Biochemist: The target is a recombinase family protein from Amycolatopsis magusensis: MQSPPCKQAFGYLQVKADSPDEVVQQTEHALREFAADHDLQLTDLFFDDGTGSRQAFDAMVIELQQQRTTHVLVPSMRHFARNPLLQNMMLDRLRHAADAQVLELFDEETS

The starting nanobody, numbered sequentially, is: DVQLVESGGGLVQPGGSLRLSCAASESIFRSYFMAWYRQGPGEQRELVAVIMSNGKTNYADSVKGRFTISRDNAKNMVYLLMSNLRPEDTAVYYCNREERDPWGQGTQVTVSS

The two are predicted to dock like this:
């Protein structure tokens, strides 16, 4: 019996100052379950603090490159940005800089 | 806190050029995607151009090929070079960090018909 490969994945979450703790915890749990269901190991979480700073995103790109990790998990693209133009630019950067793909827990609800 | 000061607006003839400037706080500038927005009379603000922290840019279809966004991280400045201006480009122009408070006062661009 052959096990599927265990690939690493990073998670990216926007957590604003007014986000309820239980919602954040439920979201983190959902990402870990999603990863496990897809034979991925969620190894790092990056938190966007909702202030507009992209320090967490930029740090994630660097770490993806250094660890050669090619999977990023988000609840939805709204955790990157609200504007589709910016969402697409962030996806393009992940693809070109780190050869990384983004998986959404709710990808059928992108619009 | 971030303070944004837009400048460089004015009255210009159709087909003319104008360069807008935005000064921002040094402590946050490098880590932010910066963008220019515009708001015409009775309209919602619309994103015009964006520049990522790594310098990559994108534009609304209505301004592609005519507008160029750039940034100077050493001076904490963002610029919008506007060429081949049209009357429909008339608006108050704002720079911002992805539609987040606070907004600056903006700078008026008027393209005479």

Structural biologist: All structures and binding changes here come from computation, not measurement.

Biochemist: In round one, the binder gets tryptophan in place of Asn58 and asparagine in place of Arg100. What happens to binding?

Structural biologist: Predicted binding drops sharply. Asn58, in CDR2, lies against the target's helical Leu85 and Met89. Arg100, in CDR3, hydrogen-bonds to the target's Gly50 backbone, though it sits near the like-charged Arg54. The variant cannot be placed reliably, so crowding at 58 and lost reach at 100 are only possibilities.

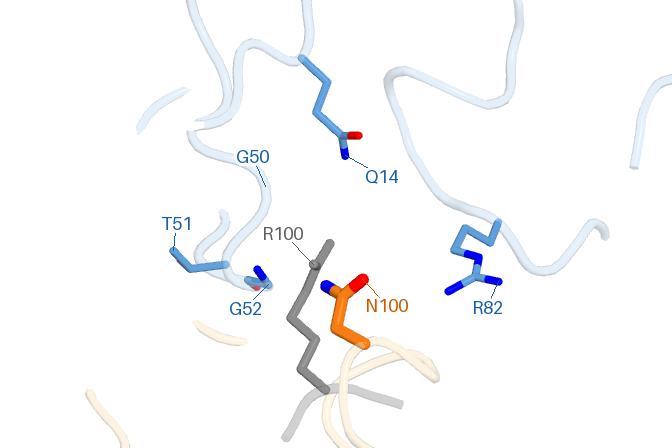
Asparagine in place of Arg100 near target Gly50, Thr51 and Gly52, with the old side chain gray, the new orange and target residues blue. The close-ups each come from a single predicted structure, whose polar contacts are dashed; only those that persist from model to model count as bonds in the text.

Biochemist: How does threonine in place of Val50, with aspartate in place of Glu98, rank against the baseline?

Structural biologist: Far below it in the predictions, with no dependable pose. Val50, in CDR2, touches the target's Met89, and CDR3's Glu98 forms a salt bridge with its Arg54. Threonine adds polarity to a greasy contact, while aspartate may be too short for the bridge.

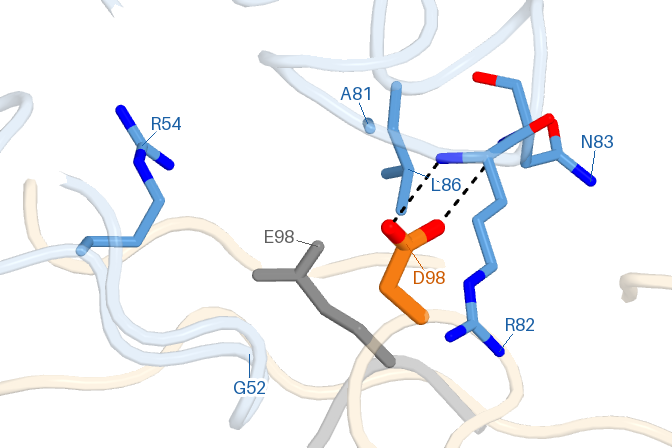
Aspartate in place of Glu98, with target Arg54 and Leu86.

Biochemist: What do tyrosine in place of Ser53 and phenylalanine in place of Asn58 do to complex formation?

Structural biologist: It is predicted to be strongly disfavoured. The binder's Ser53, in CDR2, hydrogen-bonds to the target's Asp58. Either ring might crowd a target helix, but the new geometry is uncertain.

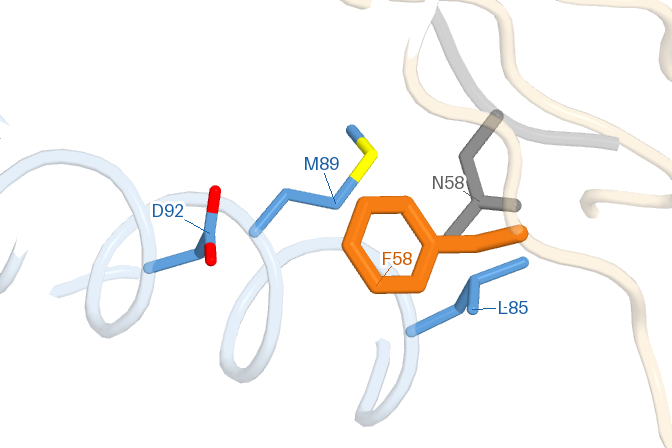
Phenylalanine in place of Asn58, with target Leu85 and Met89.

Biochemist: How about alanine in place of Ser53 and phenylalanine in place of Tyr59?

Structural biologist: That probably underperforms the baseline, and no clear pose emerges. Alanine cannot make serine's hydrogen bond. Tyr59 only grazes the target's Leu85, so I suspect position 53, though neither mutation appears alone.

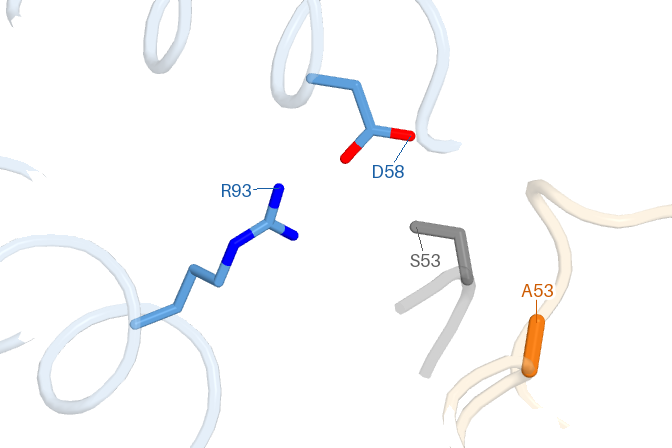
Alanine in place of Ser53, with target Asp58 and Arg93.

Biochemist: What happens with glycine in place of Ser31 and tryptophan in place of Tyr32?

Structural biologist: Computed binding falls steeply. In CDR1, Ser31 hydrogen-bonds to the target's Ser53 and, backbone to backbone, Arg54, while Tyr32 rests on its Gly52 and Ser53. Extra flexibility or bulk could spoil this fit between loops; the variant's placement is unresolved.

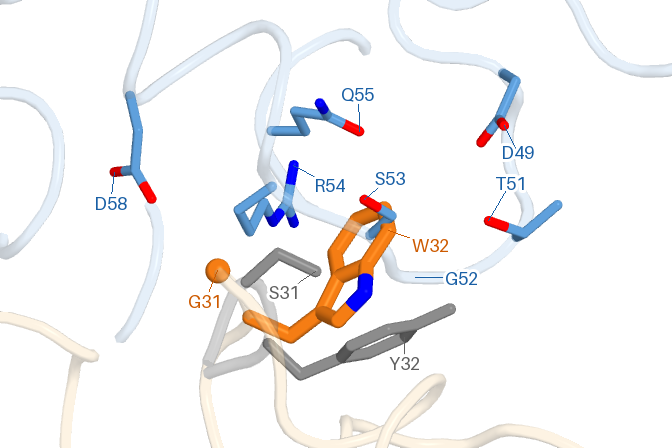
Glycine in place of Ser31 and tryptophan in place of Tyr32, overlaid on the earlier pose near target Gly52, Ser53 and Arg54.

Biochemist: Where does asparagine in place of Ser31, with phenylalanine in place of Ser53, rank?

Structural biologist: Below the baseline, by prediction, again without a trustworthy pose. Phenylalanine offers the target's Asp58 no hydrogen bond, and the larger asparagine may disturb CDR1's fit.

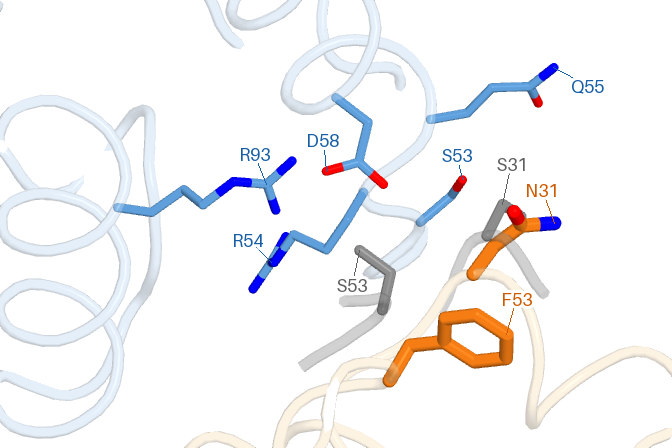
Asparagine in place of Ser31 and phenylalanine in place of Ser53, with target Ser53, Arg54 and Asp58.

Biochemist: How do leucine in place of Met52 and valine in place of Lys56 affect complex formation?

Structural biologist: It is predicted to be favoured, so this becomes the baseline. In CDR2, Met52 contacts the target's Met89, Met90 and Arg93, whereas leucine keeps only Met89. Position 56 skims Met89 before and after. The contacts don't explain the gain, though shedding flexible side chains might contribute.

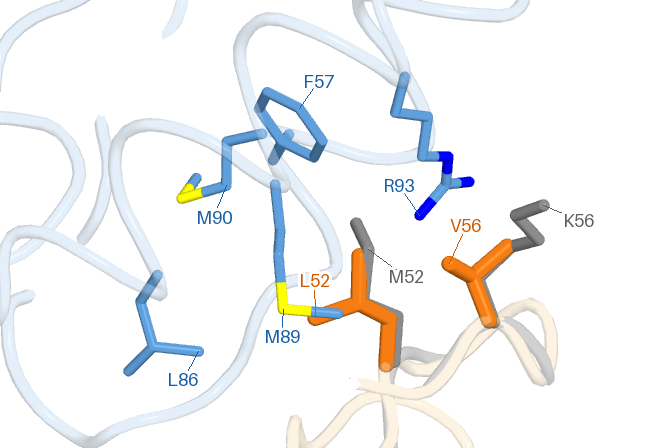
Leucine in place of Met52 and valine in place of Lys56, with target Met89, Met90 and Arg93.

Biochemist: How do you rate threonine in place of Ser53 with leucine in place of Asn54?

Structural biologist: It probably underperforms badly, and its position on the target is unclear. Threonine keeps a hydroxyl for the target's Asp58 but adds a branch. Leucine removes a polar group lying against the target's Arg93. Either could be responsible.

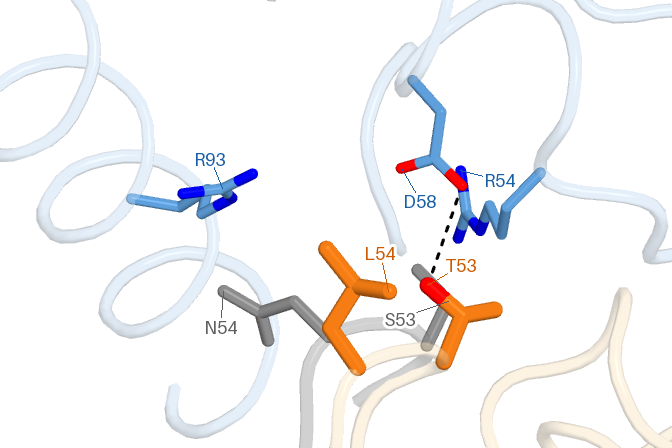
Threonine in place of Ser53 and leucine in place of Asn54, with target Asp58 and Arg93.

Biochemist: What happens with leucine in place of Phe33 and lysine in place of Glu98?

Structural biologist: Modelled binding decreases greatly, leaving no credible pose. CDR1's Phe33 nestles against the target's Arg54, Phe57 and Met90, a surface leucine may cover poorly. Lysine would turn the attraction to Arg54 into repulsion.

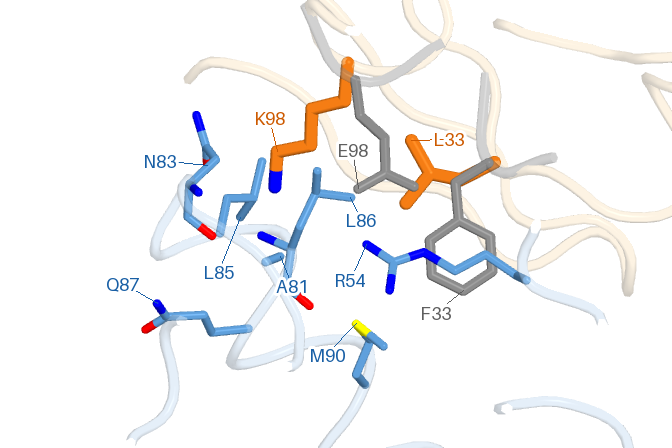
Leucine in place of Phe33 and lysine in place of Glu98, overlaid on the earlier pose near target Arg54, Leu86 and Met90.

Biochemist: How does arginine in place of Ser53, with aspartate in place of Glu99, rank?

Structural biologist: Above the baseline in the predictions, and both mutations carry forward. Arginine replaces serine's hydrogen bond to the target's Asp58 with a salt bridge and also bonds to the target's Ser53 backbone, plausibly explaining the gain. In CDR3, Glu99 brushes the target's Arg82 and Asn83, while aspartate makes no lasting contact. CDR1 shifts too: Ser31 loses its hydrogen bonds, and Tyr32 gains a backbone bond to the target's Gly52 and packing against Arg54 and Phe57.

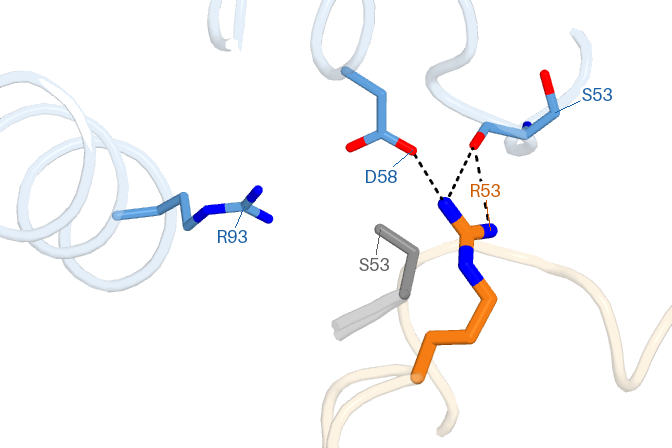
Arginine in place of Ser53, with target Ser53, Asp58 and Arg93.

Biochemist: What do phenylalanine in place of Leu52 and leucine in place of Glu98 do to complex formation?

Structural biologist: It is expected to be heavily disfavoured, with no settled pose. Leucine cannot form a salt bridge with the target's Arg54, and a ring may not fit against its Met89.

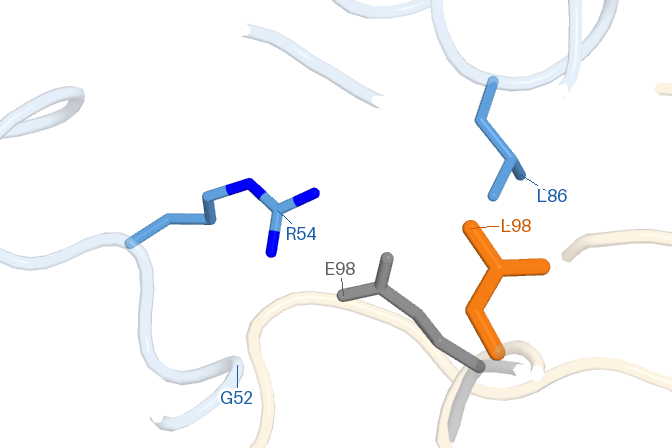
Leucine in place of Glu98, overlaid on the earlier pose near target Arg54 and Leu86.

Biochemist: How does glycine in place of Ser31, with phenylalanine in place of Tyr32, compare?

Structural biologist: It probably falls far short, and cannot be positioned with confidence. Ser31 now only grazes the target's Gly52, and phenylalanine keeps the ring that meets its Arg54 and Phe57, so the contacts explain little. Glycine may loosen the loop, or tyrosine's hydroxyl may matter.

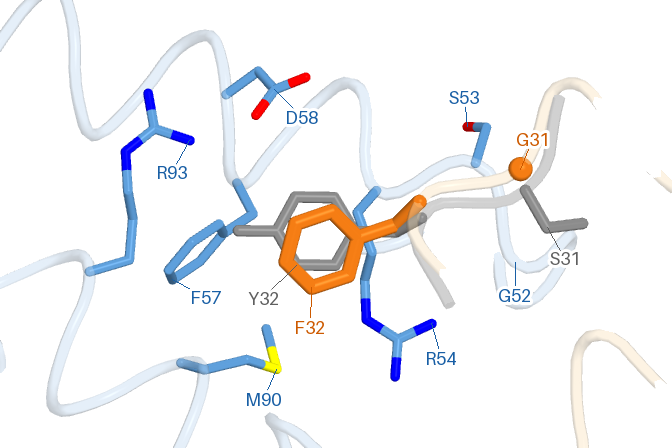
Glycine in place of Ser31 and phenylalanine in place of Tyr32, overlaid on the earlier pose near target Gly52, Arg54 and Phe57.

Biochemist: What happens with histidine in place of Arg53 and aspartate in place of Glu98?

Structural biologist: Predicted binding drops a long way, and the pose is uncertain. Histidine is mostly neutral and aspartate is short, so the salt bridges to the target's Asp58 and Arg54 are both at risk.

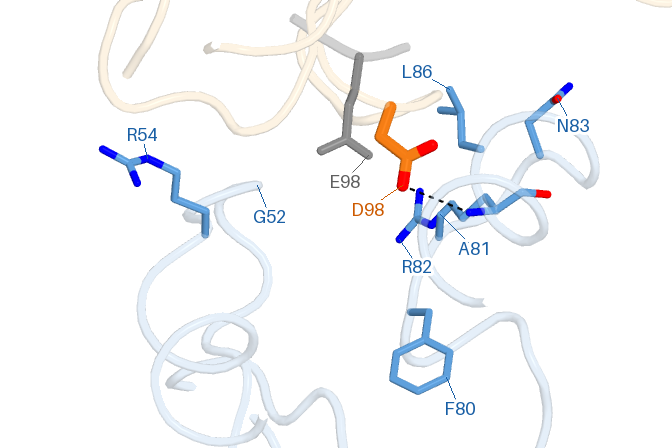
Aspartate in place of Glu98, with target Arg54, Asn83 and Leu86.

Biochemist: Where does valine in place of Tyr32, with leucine in place of Val56, rank?

Structural biologist: Far below the baseline, as computed, with no reliable placement. Position 56 hardly meets the target, so losing the ring against its Arg54 and Phe57 seems the likelier cause.

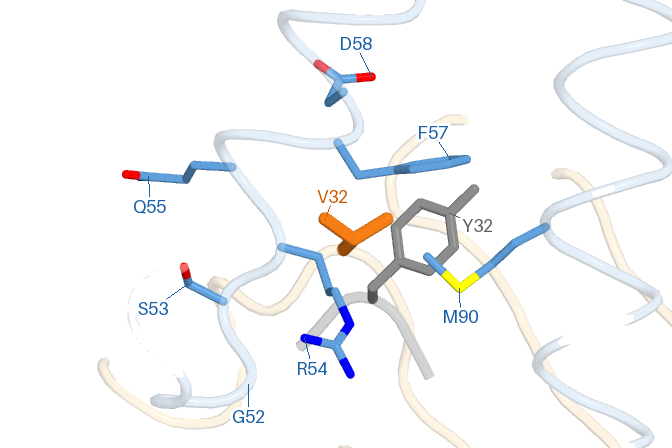
Valine in place of Tyr32, with target Gly52, Arg54 and Phe57.

Biochemist: How do lysine in place of Arg53 and valine in place of Glu98 affect complex formation?

Structural biologist: It is predicted to be strongly disfavoured, without a convincing pose. Lysine keeps a positive charge for the target's Asp58, but valine cannot pair with its Arg54. Every variant replacing Glu98 fares badly, although always alongside another mutation.

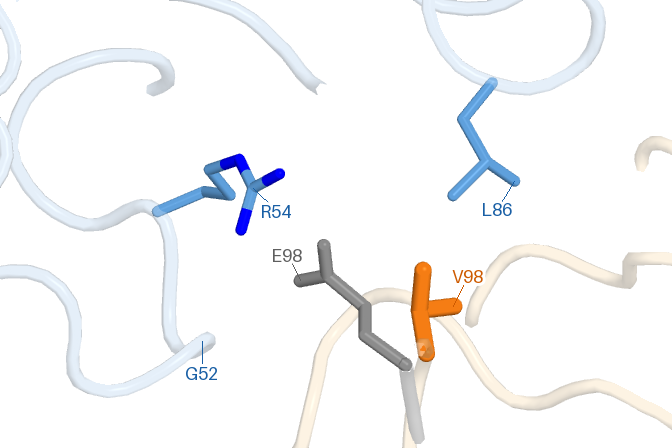
Valine in place of Glu98, overlaid on the earlier pose near target Arg54 and Leu86.

Biochemist: How does asparagine in place of Arg53, with proline in place of Val56, compare?

Structural biologist: It probably outperforms the baseline, and is kept. Asparagine gives up arginine's salt bridge and backbone bond, but hydrogen-bonds to the target's Asp58 and Arg93. An amide can both donate and accept, which suits that oppositely charged pair. Proline, like valine, only skims the target's Met89, but may stiffen CDR2, so the credit is unclear. Ser31 regains its backbone bond to the target's Arg54, and Tyr32 returns to packing on Gly52 and Ser53.

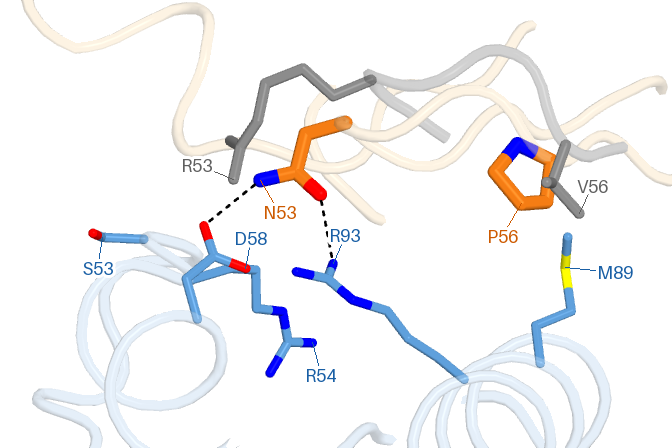
Asparagine in place of Arg53 and proline in place of Val56, with target Asp58, Met89 and Arg93.

Biochemist: Which design is best overall?

Structural biologist: That last one, carrying Leu52, Asn53, Pro56 and Asp99. It is predicted to bind far better than the start, with a confidently modelled interface: DVQLVESGGGLVQPGGSLRLSCAASESIFRSYFMAWYRQGPGEQRELVAVILNNGPTNYADSVKGRFTISRDNAKNMVYLLMSNLRPEDTAVYYCNREDRDPWGQGTQVTVSS

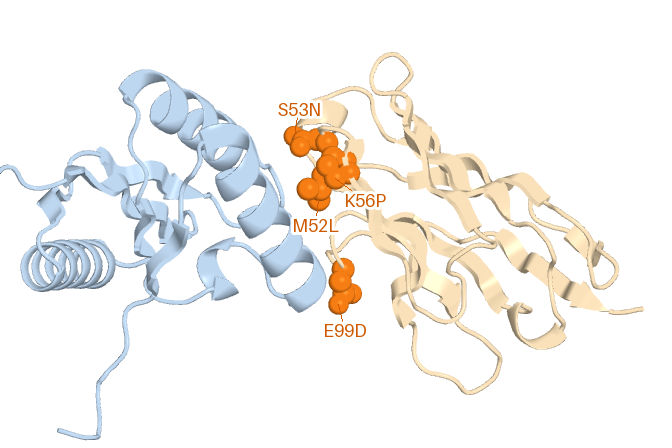
The final complex, with the target pale blue, the binder pale orange and side chains differing from the start as orange spheres.

Biochemist: What does this target want from a binder?

Structural biologist: The predictions favour glutamate at binder position 98 to pair with the target's Arg54, and aromatic Phe33 against Arg54 and Met90. Ser31, Tyr32 and Arg100 fit along the target's loop from Thr51 to Arg54, while binder Arg97 and Asp99 add hydrogen bonds to Thr51 and Arg82. The helical patch of Leu85, Leu86 and Met89 suits modest side chains: the binder's Val50, Leu52 and Asn58. Position 53 does best with asparagine linking the target's Asp58 and Arg93, alongside proline at 56.

The predictions argue against replacing Glu98 or Tyr32, putting glycine at 31, or adding rings at binder positions 52, 53 or 58. Since every mutation comes paired with another, these preferences remain inferences.